The target is glutamate 5-kinase from Hyphomicrobiales.

Target sequence: MSSFLMQQDSTSAIASAVQLLSARRLIVKIGSALIADADTGEIRGPWLETLIEDVVRFVARGQQVIIVTSGAVAVGSRRFVQLDRRPETGEKQAAAAIGQVQLMHAYEQSLKRRGFGVGQLLLTGEDIDNQHRCLNARSTLQQLLKVGAVPIVNENDATATVEICFGDNDRLAARVAHMVDADVLILLSNVDGLFTEDPHDNPFARLVTEVRCINPEIEAMAGHSAARHSSGGMVTKLMAARIAMDAGCEMVIANGNKSYPLAAIENGGPSTWFIPFKDKASRDACANSLSQN

Starting minibinder sequence: MFREMTFRISPRDYERLKRGLRRMEEMIERVDYDPERGRLTVVTRDRDLKEFGRLLARYASERGIDISLEGMLRRSSRRR

Predicted starting complex, target first:
């Protein structure tokens, strides 16, 4: 059997479970569609409780977890503006300010009920690109992890005036993973992972379960994916994978819609793992081969 | 530090797995099999956990060996 059908056997559960368990430090990225209803802007409270139970279980077993969240604009936009017109930049920034408070309240309440503290970081691209500010952010994250808190990171949409984007923080999460030398980056999305073809149009489309090198064939698969409408694009997820793999961090794309989404990965649910070579020379050789195509 | 992994595997499939376990013996601190319960226990060092788990999963999958992970425990000693 050489099929890449949705994973259904217990041996892939063994591999996924050990990959997650062996990580000292993990980044869990939450797409806005998972945390908030797209139409109402309401936070999906019952789902969030199951995610936090998963996170607390990881922390309790000795792992460090940073959450990179999305959804501030979506949550705040519904309550701030109920109009049928395109919002102005200032309205989106205000919505993000309102929504970020509501998001952090939800995370904090859930974690507090389970005995865990939280700490918020709001970052811009400039914070990450500036060496001093990046080192300060890294230090703050490390201190939060040291005291056993769960850091919650989001883009500072309220003050980011140059590149305001709808959707997700895939690249932000990968930059944070690089910043803190994370071992695993988990992108929880509304798709199972990278497919060889568009699964809605092609019954022979197969889930790619493991990627060791992002070559032109892998890039082409991302360009053809129907998920580009439903997940903020597989292209941005591949960009995040390049950042993570270059830093030696493993990355997994998995569907986070079901309750207990981290447990689902551990139990062998459908996913795509990006697993870099351990040595930098091999990673660099992979990157150079891409430039030839 | 050490990790104790517990697997469910039939005696027939365990006999098929044993050759693979010998290939992995440098990563294994202890192996115990209870044929009555169909329970395999393997202890590894933390640093070997990922490589052992991936090799075990690959070996079993390639040969159609039916094995599932029941649990993992963190341990300060390789005994038991």
């Amino acid at each position: 059997m050489s099929s890449f059908l949705m994973q259904q056997d217990s041996t892939s559960a063994i591999a996924s479970a050990v990959q997650l368990l062996s990580a000292r430090r993990l980044i869990v990225k939450i797409g806005s569609a998972l945390i908030a209803d797209a139409d109402t802007g309401e936070i999906r409270g019952p789902w969030l409780e199951t995610l936090i139970e998963d996170v607390v279980r990881f922390v309790a077993r000795g792992q460090q977890v940073i959450i990179v969240t999305s959804g501030a604009v979506a949550v705040g936009s519904r309550r701030f503006v109920q109009l049928d017109r395109r919002p102005e930049t200032g309205e989106k920034q205000a919505a993000a300010a309102i929504g970020q408070v509501q998001l952090m309240h939800a995370y904090e309440q859930s974690l507090k009920r389970r005995g865990f503290g939280v700490g918020q970081l709001l970052l811009t691209g400039e914070d990450i690109d500036n060496q001093h500010r990046c080192l300060n952010a890294r230090s703050t994250l490390q201190q939060l992890l040291k005291v056993g808190a769960v850091p919650i990171v989001n883009e500072n949409d309220a003050t980011a005036t140059v590149e305001i984007c709808f959707g997700d923080n895939d690249r932000l999460a990968a930059r944070v993973a690089h910043m803190v030398d994370a071992d695993v980056l988990i992108l929880l999305s509304n798709v199972d992972g990278l497919f060889t073809e568009d699964p809605h149009d092609n019954p022979f489309a197969r889930l790619v379960t493991e990627v060791r090198c992002i070559n032109p064939e892998i890039e082409a698969m991302a360009g053809h994916s129907a998920a580009r409408h439903s997940s903020g694009g597989m292209v941005t997820k591949l960009m995040a994978a390049r950042i993570a793999m270059d830093a030696g961090c493993e990355m997994v794309i998995a569907n986070g819609n079901k309750s207990y989404p981290l447990a689902a990965i551990e139990n062998g649910g459908p996913s795509t793992w990006f697993i870099p070579f351990k040595d930098k020379a091999s990673r660099d050789a992979c990157a150079n081969s891409l430039s030839q195509n | 530090m050490f990790r104790e992994m517990t697997f469910r595997i039939s005696p027939r499939d365990y006999e098929r797995l044993k050759r693979g376990l010998r290939r992995m013996e440098e990563m294994i601190e202890r192996v115990d099999y209870d044929p009555e319960r169909g329970r395999l226990t393997v202890v590894t060092r933390d640093r070997d956990l990922k490589e052992f788990g991936r090799l075990l999963a690959r070996y079993a999958s390639e040969r159609g060996i039916d094995i599932s992970l029941e649990g993992m425990l963190r341990r300060s000693s390789r005994r038991r």

All structures and effects on binding here are a prediction model's informed guesses, not measurements.

## Variant 1: position 53

The change is Gly53→Ala in the binder's second helix, where the glycine only grazes target Ile14 and Val18. The calculation strongly favors it over the starting sequence, making it the best design so far.

The new methyl group rests on target Val18, probably filling a small hydrophobic gap while also steadying the helix. Elsewhere, binder Glu51 gains a salt bridge to target Arg212 and binder Met72 meets target Ser22, although binder Ala57 loosens its contact with target Thr11 and Ile14.

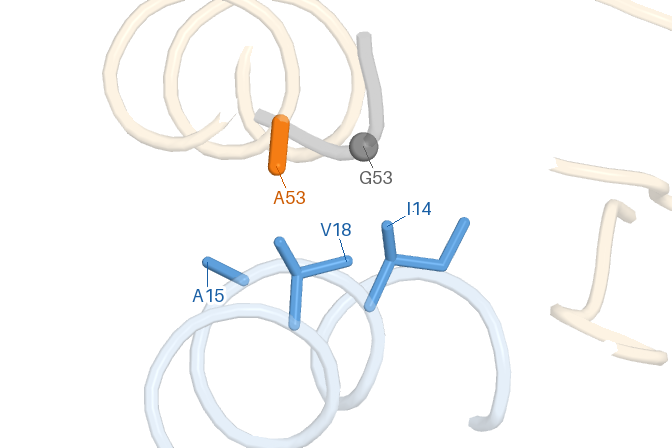
Gly53→Ala beside target Ile14, Ala15 and Val18, with the old residue in gray, the new one in orange and target residues in blue. Each close-up shows one of several predicted models, with close polar atoms joined by dashes; the text goes by what most predictions agree on, which may be fewer bonds.

## Variant 2: position 71

Gly71→Glu alters a residue in the binder's fourth strand that has no lasting contact with the target. This variant is strongly disfavored and is dropped.

The glutamate finds no partner on the target either, and the bridge from binder Glu51 to target Arg212 disappears. The effect may pass through the binder's fold, since the local contacts don't explain it.

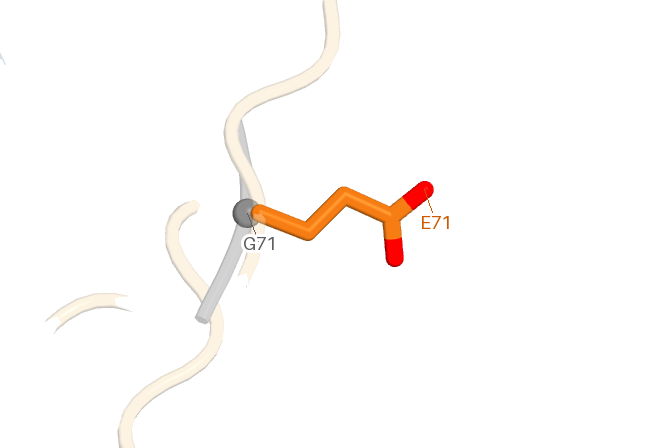
Gly71→Glu, with no target residue near enough to draw.

## Variant 3: positions 49 and 54

Leu49→Phe and Arg54→Gln both fall in the second helix. The leucine lies against target Val18, while the arginine forms a salt bridge with target Glu250, leans on Ile275 and sits near the like-charged Arg212. The calculation heavily disfavors the pair, so neither is kept.

The binder can no longer be placed reliably on the target. A bulky ring or the loss of the positive charge could each be responsible.

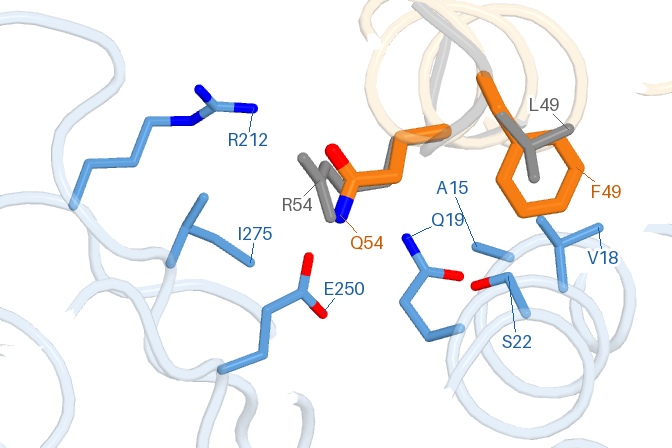
Leu49→Phe and Arg54→Gln overlaid on the earlier pose, near target Val18, Ser22, Glu250 and Ile275.

## Variant 4: position 70

Glu70→Leu replaces a fourth-strand residue that makes no steady contact with the target. It is disfavored by a wide margin, and the glutamate stays.

Leucine doesn't engage the target either, so the interface offers no explanation. Perhaps the binder itself is better served by a polar residue here.

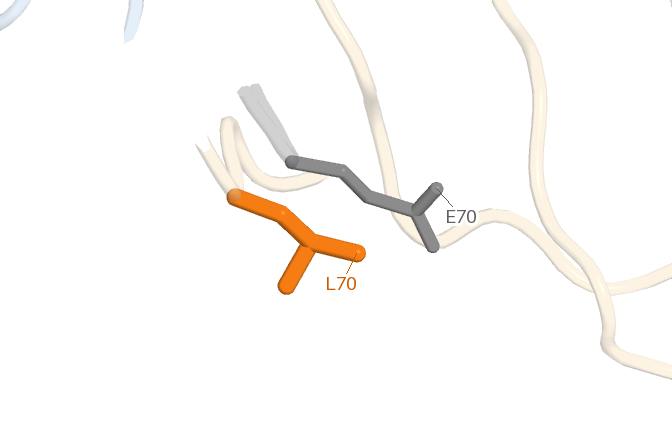
Glu70→Leu, with no target residue within drawing range.

## Variant 5: positions 44 and 49

Thr44→Ala, at a third-strand site without steady target contact, comes with Leu49→His, which replaces a side chain resting on target Val18. The calculation favors this variant, and both changes join Ala53 in the best design so far.

His49 lies against target Ser22, and binder Leu69 now settles onto target Ala17 and Val18. A polar ring plausibly suits the serine's surroundings, but its contribution can't be separated from that of Ala44.

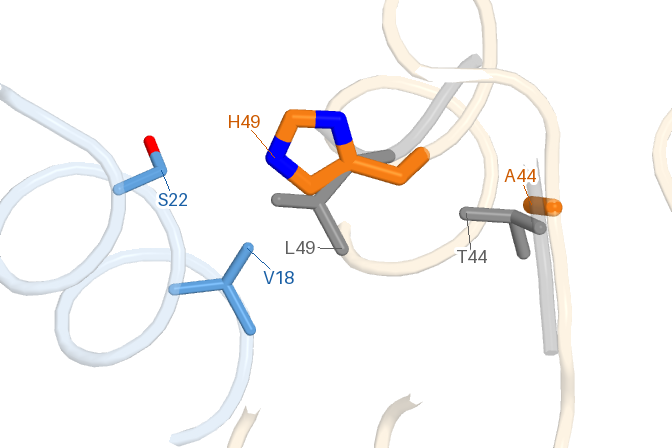
Leu49→His and Thr44→Ala, shown with target Val18 and Ser22.

## Variant 6: position 67

Ile67→Tyr sits in a binder loop. The isoleucine touches target Thr11 and Ile14, and its backbone hydrogen-bonds to Thr11. Tyrosine is strongly disfavored by the calculation and is not carried forward.

It still reaches target Ile14, but its hydrogen bonds to Thr11 vanish, as does the one from the backbone of binder Ile65. The large ring probably fits poorly and displaces the loop.

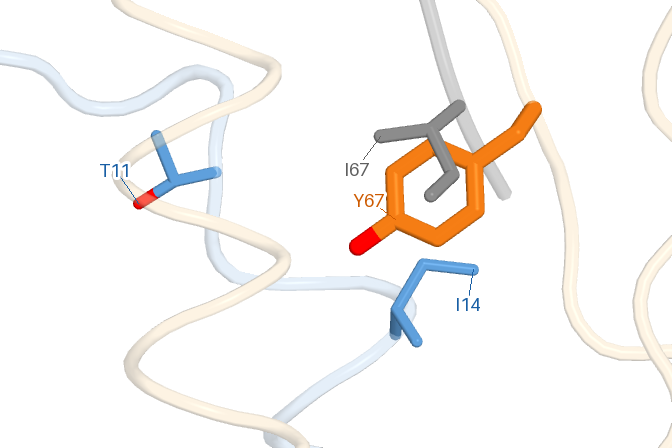
Ile67→Tyr next to target Thr11 and Ile14.

## Variant 7: positions 60 and 65

This variant combines Ala60→Thr in the second helix with Ile65→Asp in the loop. Ala60 brushes target Thr11, to which the Ile65 backbone hydrogen-bonds. The combination is sharply disfavored, and both changes are discarded.

No dependable binding arrangement emerges. Threonine might crowd target Thr11, or aspartate might unsettle the loop by putting a charge in place of a hydrophobic group.

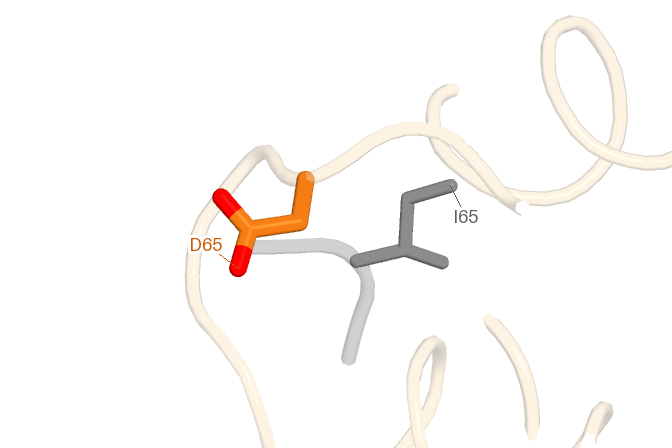
Ile65→Asp superimposed on the earlier pose, with no target residue close enough to show.

## Variant 8: position 54

Arg54→Ser is made alone. In the best design so far, the arginine hydrogen-bonds to target Gln19, pairs with Glu250 and lies on Ile275, close to Arg212. The calculation strongly disfavors serine, so arginine remains.

Ser54 merely skims target Ala15. Binder Arg3, Glu51 and Leu69 also lose contacts with target Ser22, Arg212 and Val18, respectively. Arginine's long reach seems to anchor the wider interface, outweighing any repulsion from target Arg212.

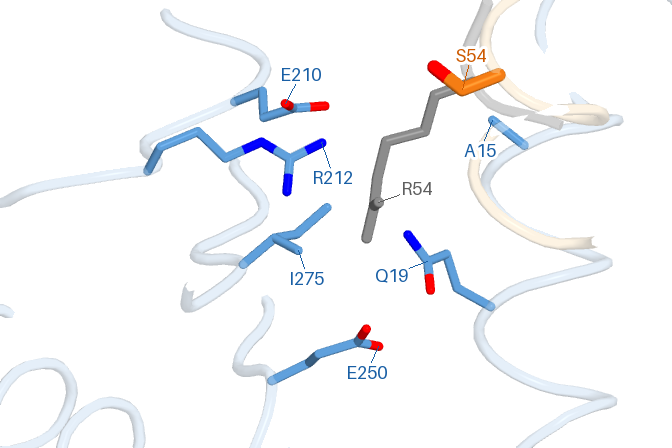
Arg54→Ser among target Ala15, Gln19, Arg212, Glu250 and Ile275.

## Variant 9: positions 57 and 58

Ala57→Ser and Arg58→Asn are neighbors on the second helix. The alanine lightly touches target Thr11, Ile14 and Ala15, and the arginine just reaches target Glu210. Together they are disfavored by the calculation and left behind.

Ser57 gains a hydrogen bond to the backbone of target Thr11, while Asn58 stays in marginal contact with Glu210. Both new residues are poorer helix formers, which may cost more than the bond returns.

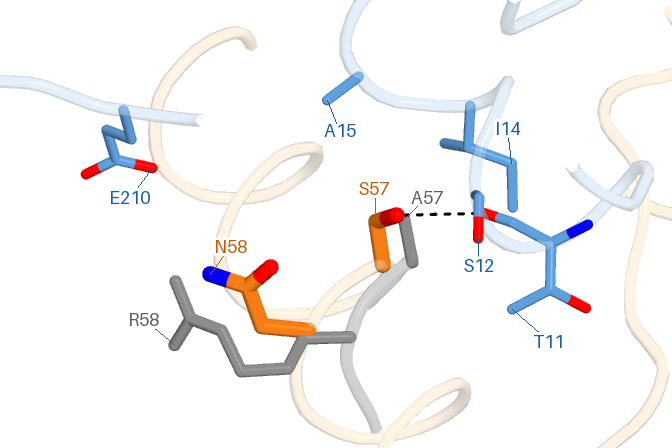
Ala57→Ser and Arg58→Asn with target Thr11, Ile14, Ala15 and Glu210.

## Variant 10: positions 57, 66 and 67

Ala57→Thr is joined by the loop changes Asp66→Glu and Ile67→Met. Ala57 grazes target Thr11, Ile14 and Ala15, and Asp66 grazes target Ser10 and Thr11. Ile67 rests on target Thr11 and Ile14, with backbone hydrogen bonds to Thr11. The set is favored by the calculation and becomes the best design so far.

Thr57 nestles against target Ser12 and Ala15 and hydrogen-bonds to the Ala15 backbone. Met67 preserves the Ile14 contact and the bonds to Thr11, and its backbone adds a bond to target Ser10. Glu66 hardly touches the target, and binder Arg54 loses its bond to target Gln19. A closer fit around the start of the target helix likely explains the gain, though no single change can take the credit.

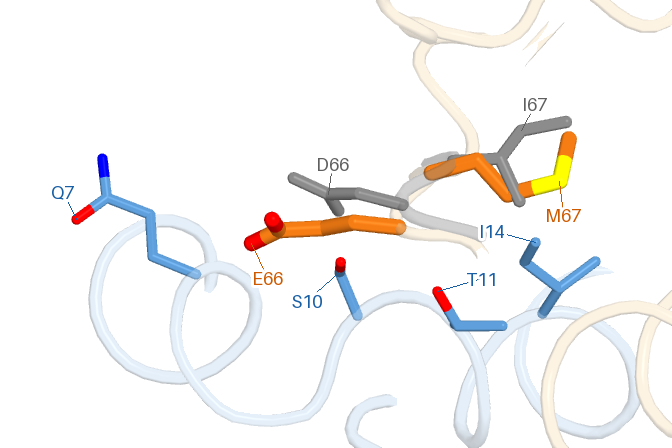
Ile67→Met and Asp66→Glu beside target Ser10, Thr11 and Ile14.

## Variant 11: positions 54, 68 and 72

Arg54→Lys comes with Ser68→Asn and Met72→Leu in the fourth strand. Arg54 engages target Glu250 and Ile275, Ser68 brushes target Ser10 and Ile14, and Met72 covers target Leu21 and Ser22. The calculation disfavors this variant heavily, and it is set aside.

Its position on the target is too uncertain to read contacts from. Lysine keeps the charge but lacks arginine's flat, hydrogen-bonding tip, and leucine has less reach than methionine. Either difference could matter.

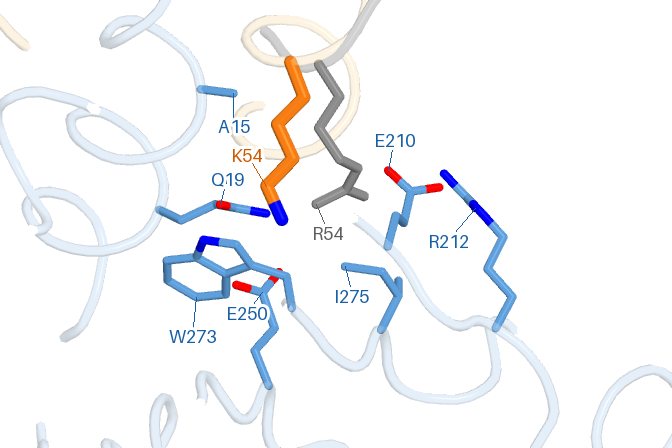
Arg54→Lys placed on the earlier pose, near target Gln19, Arg212, Glu250 and Ile275.

## Variant 12: positions 57 and 67

Here the changes are Thr57→Lys and Met67→Phe. The threonine contacts target Ser12 and Ala15, while the methionine lies on target Ile14 and bonds through its backbone to Ser10 and Thr11. The result is strongly disfavored, so neither is adopted.

Phe67 retains those contacts and also leans on target Thr11, and the backbone of binder Arg47 gains a bond to target Lys278. Lys57 touches target Ser12 and Ile14 but gives up Ala15, hydrogen bond included. That loss or the added bulk may be the cost.

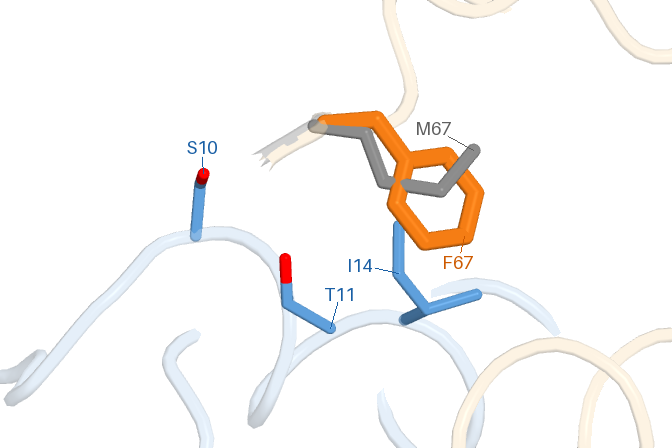
Met67→Phe alongside target Ser10, Thr11 and Ile14.

## Variant 13: positions 57 and 61

Thr57→Ile replaces the residue hydrogen-bonded to target Ala15. One helical turn along, Ser61→Asp replaces one that skims target Thr11 and Ser12. By a large margin, the calculation disfavors the pair, and the best design so far stands.

No trustworthy complex is predicted. Isoleucine keeps threonine's branching without its hydroxyl, and aspartate brings a charge to the interface edge, so either might spoil the fit.

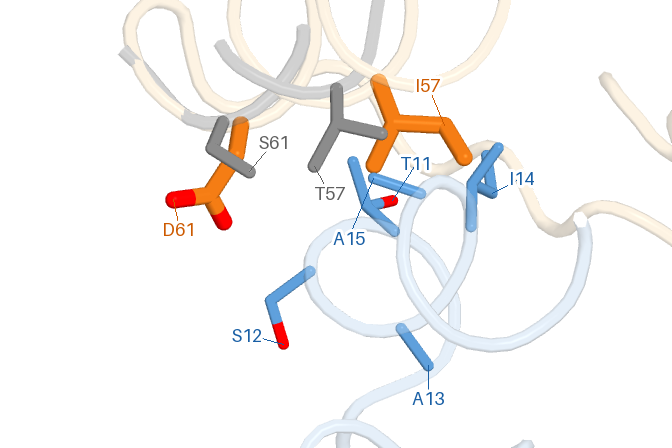
Thr57→Ile and Ser61→Asp overlaid on the earlier pose, with target Thr11 through Ala15.

## Variant 14: positions 68 and 69

Ser68→Asn and Leu69→Phe lie in the fourth strand. The serine is in faint contact with target Ser10 and Ile14, and the leucine sits on target Ala17 and Val18. The calculation neither clearly favors nor disfavors the variant, and it is not carried forward.

Asn68 hydrogen-bonds to target Ser10, and Phe69 extends the hydrophobic contact to target Leu21. However, binder Arg3 and His49 no longer press against target Ser22, so gains and losses may cancel.

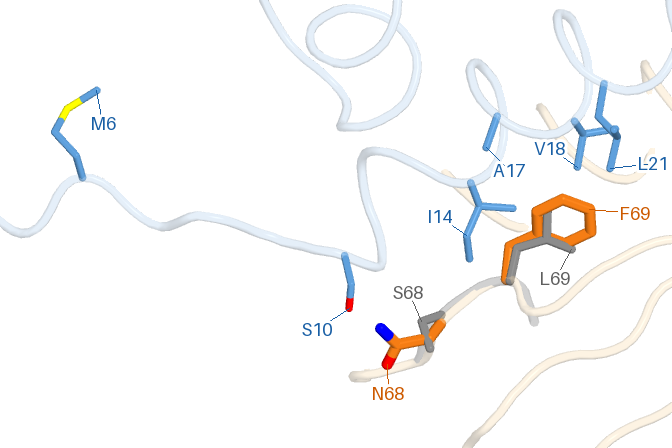
Ser68→Asn and Leu69→Phe near target Ser10, Ala17, Val18 and Leu21.

## Variant 15: position 56

Leu56→His changes a second-helix residue that only just meets target Ile14. It is disfavored by the calculation, and leucine is retained.

His56 has no stable target contact. Binder His49 and Leu69 come away from target Ser22 and Ala17, respectively, although the backbone of binder Arg47 bonds to target Lys278. Leucine may support the binder's core in a way a polar ring cannot.

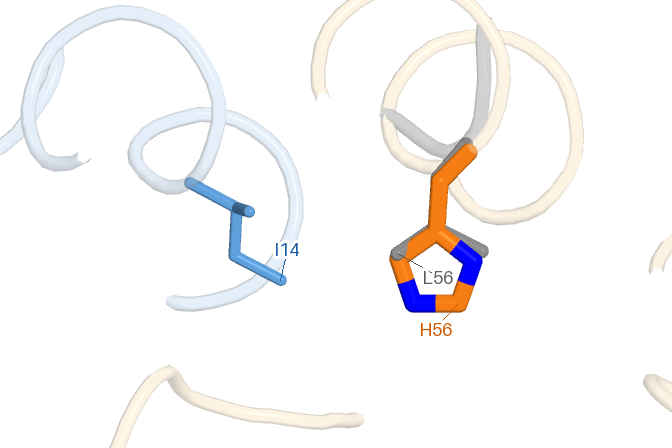
Leu56→His beside target Ile14.

## Variant 16: positions 3 and 54

Arg3→Tyr in the first strand accompanies Arg54→His. Arg3 rests on target Ser22 and hydrogen-bonds to its backbone, while Arg54 pairs with target Glu250 and touches Ile275. The calculation strongly disfavors this variant, and neither change is kept.

His54 contacts target Ala15 and Ile275 and hydrogen-bonds to Gln19 and Glu210, but makes no salt bridge. Binder Tyr3 only grazes target Ser22, binder His49 leaves it, and binder Arg74 approaches the like-charged target Arg24. The new bonds apparently fail to offset all this.

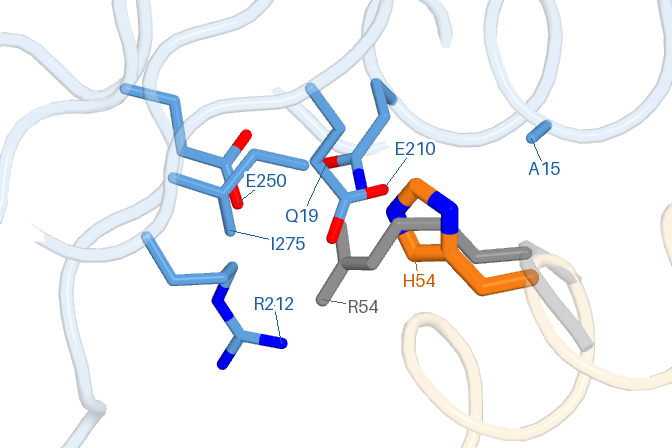
Arg54→His among target Ala15, Gln19, Glu210, Glu250 and Ile275.

## The resulting design and what the target wants

The best design overall is variant 10, which carries Thr44→Ala, Leu49→His, Gly53→Ala, Ala57→Thr, Asp66→Glu and Ile67→Met. It is strongly favored over the start, and its interface is predicted with confidence.

Final sequence: MFREMTFRISPRDYERLKRGLRRMEEMIERVDYDPERGRLTVVARDRDHKEFARLLTRYASERGIEMSLEGMLRRSSRRR

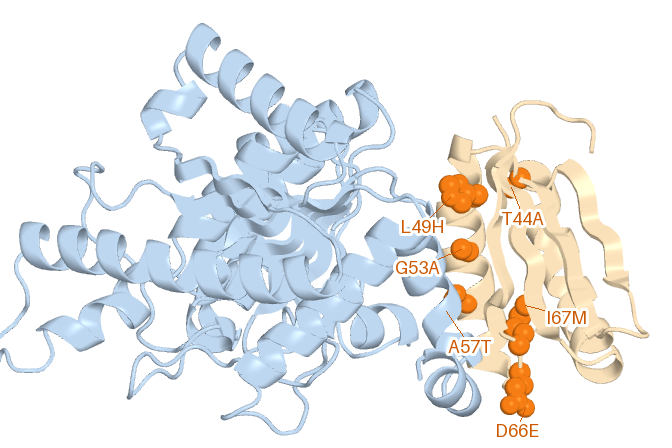
The final complex, with the target in pale blue, the binder in pale orange and side chains that differ from the start as orange spheres.

The predictions favor a binder that covers the target helix from Ser10 to Ser22. Its hydrophobic face takes nonpolar side chains: binder Phe7 and Met67 on target Ile14, Ala53 on Val18, Leu69 on Ala17 and Val18, and Met72 on Leu21. Alanine at 53 is the only gain traceable to a single change.

The ends of that stretch take polar contacts. The binder's loop backbone at 65 and 67 bonds to target Thr11, and at 67 also to Ser10. Nearby, the small hydroxyl-bearing binder Thr57 bonds to target Ala15, while binder Arg3 and His49 meet target Ser22 at the far end. Beside the helix, binder Lys50 and Arg54 pair with target Glu250, and binder Glu51 with target Arg212. Every variant replacing Arg54 is strongly disfavored, though only serine is tested alone.

The predictions argue against histidine at 56 and aromatic rings at 67, with firmer evidence for tyrosine than for phenylalanine. Larger residues at 57 also look unfavorable, but appear only alongside other changes. Gly71→Glu and Glu70→Leu are best avoided too, a reminder that positions without target contacts can still affect predicted binding.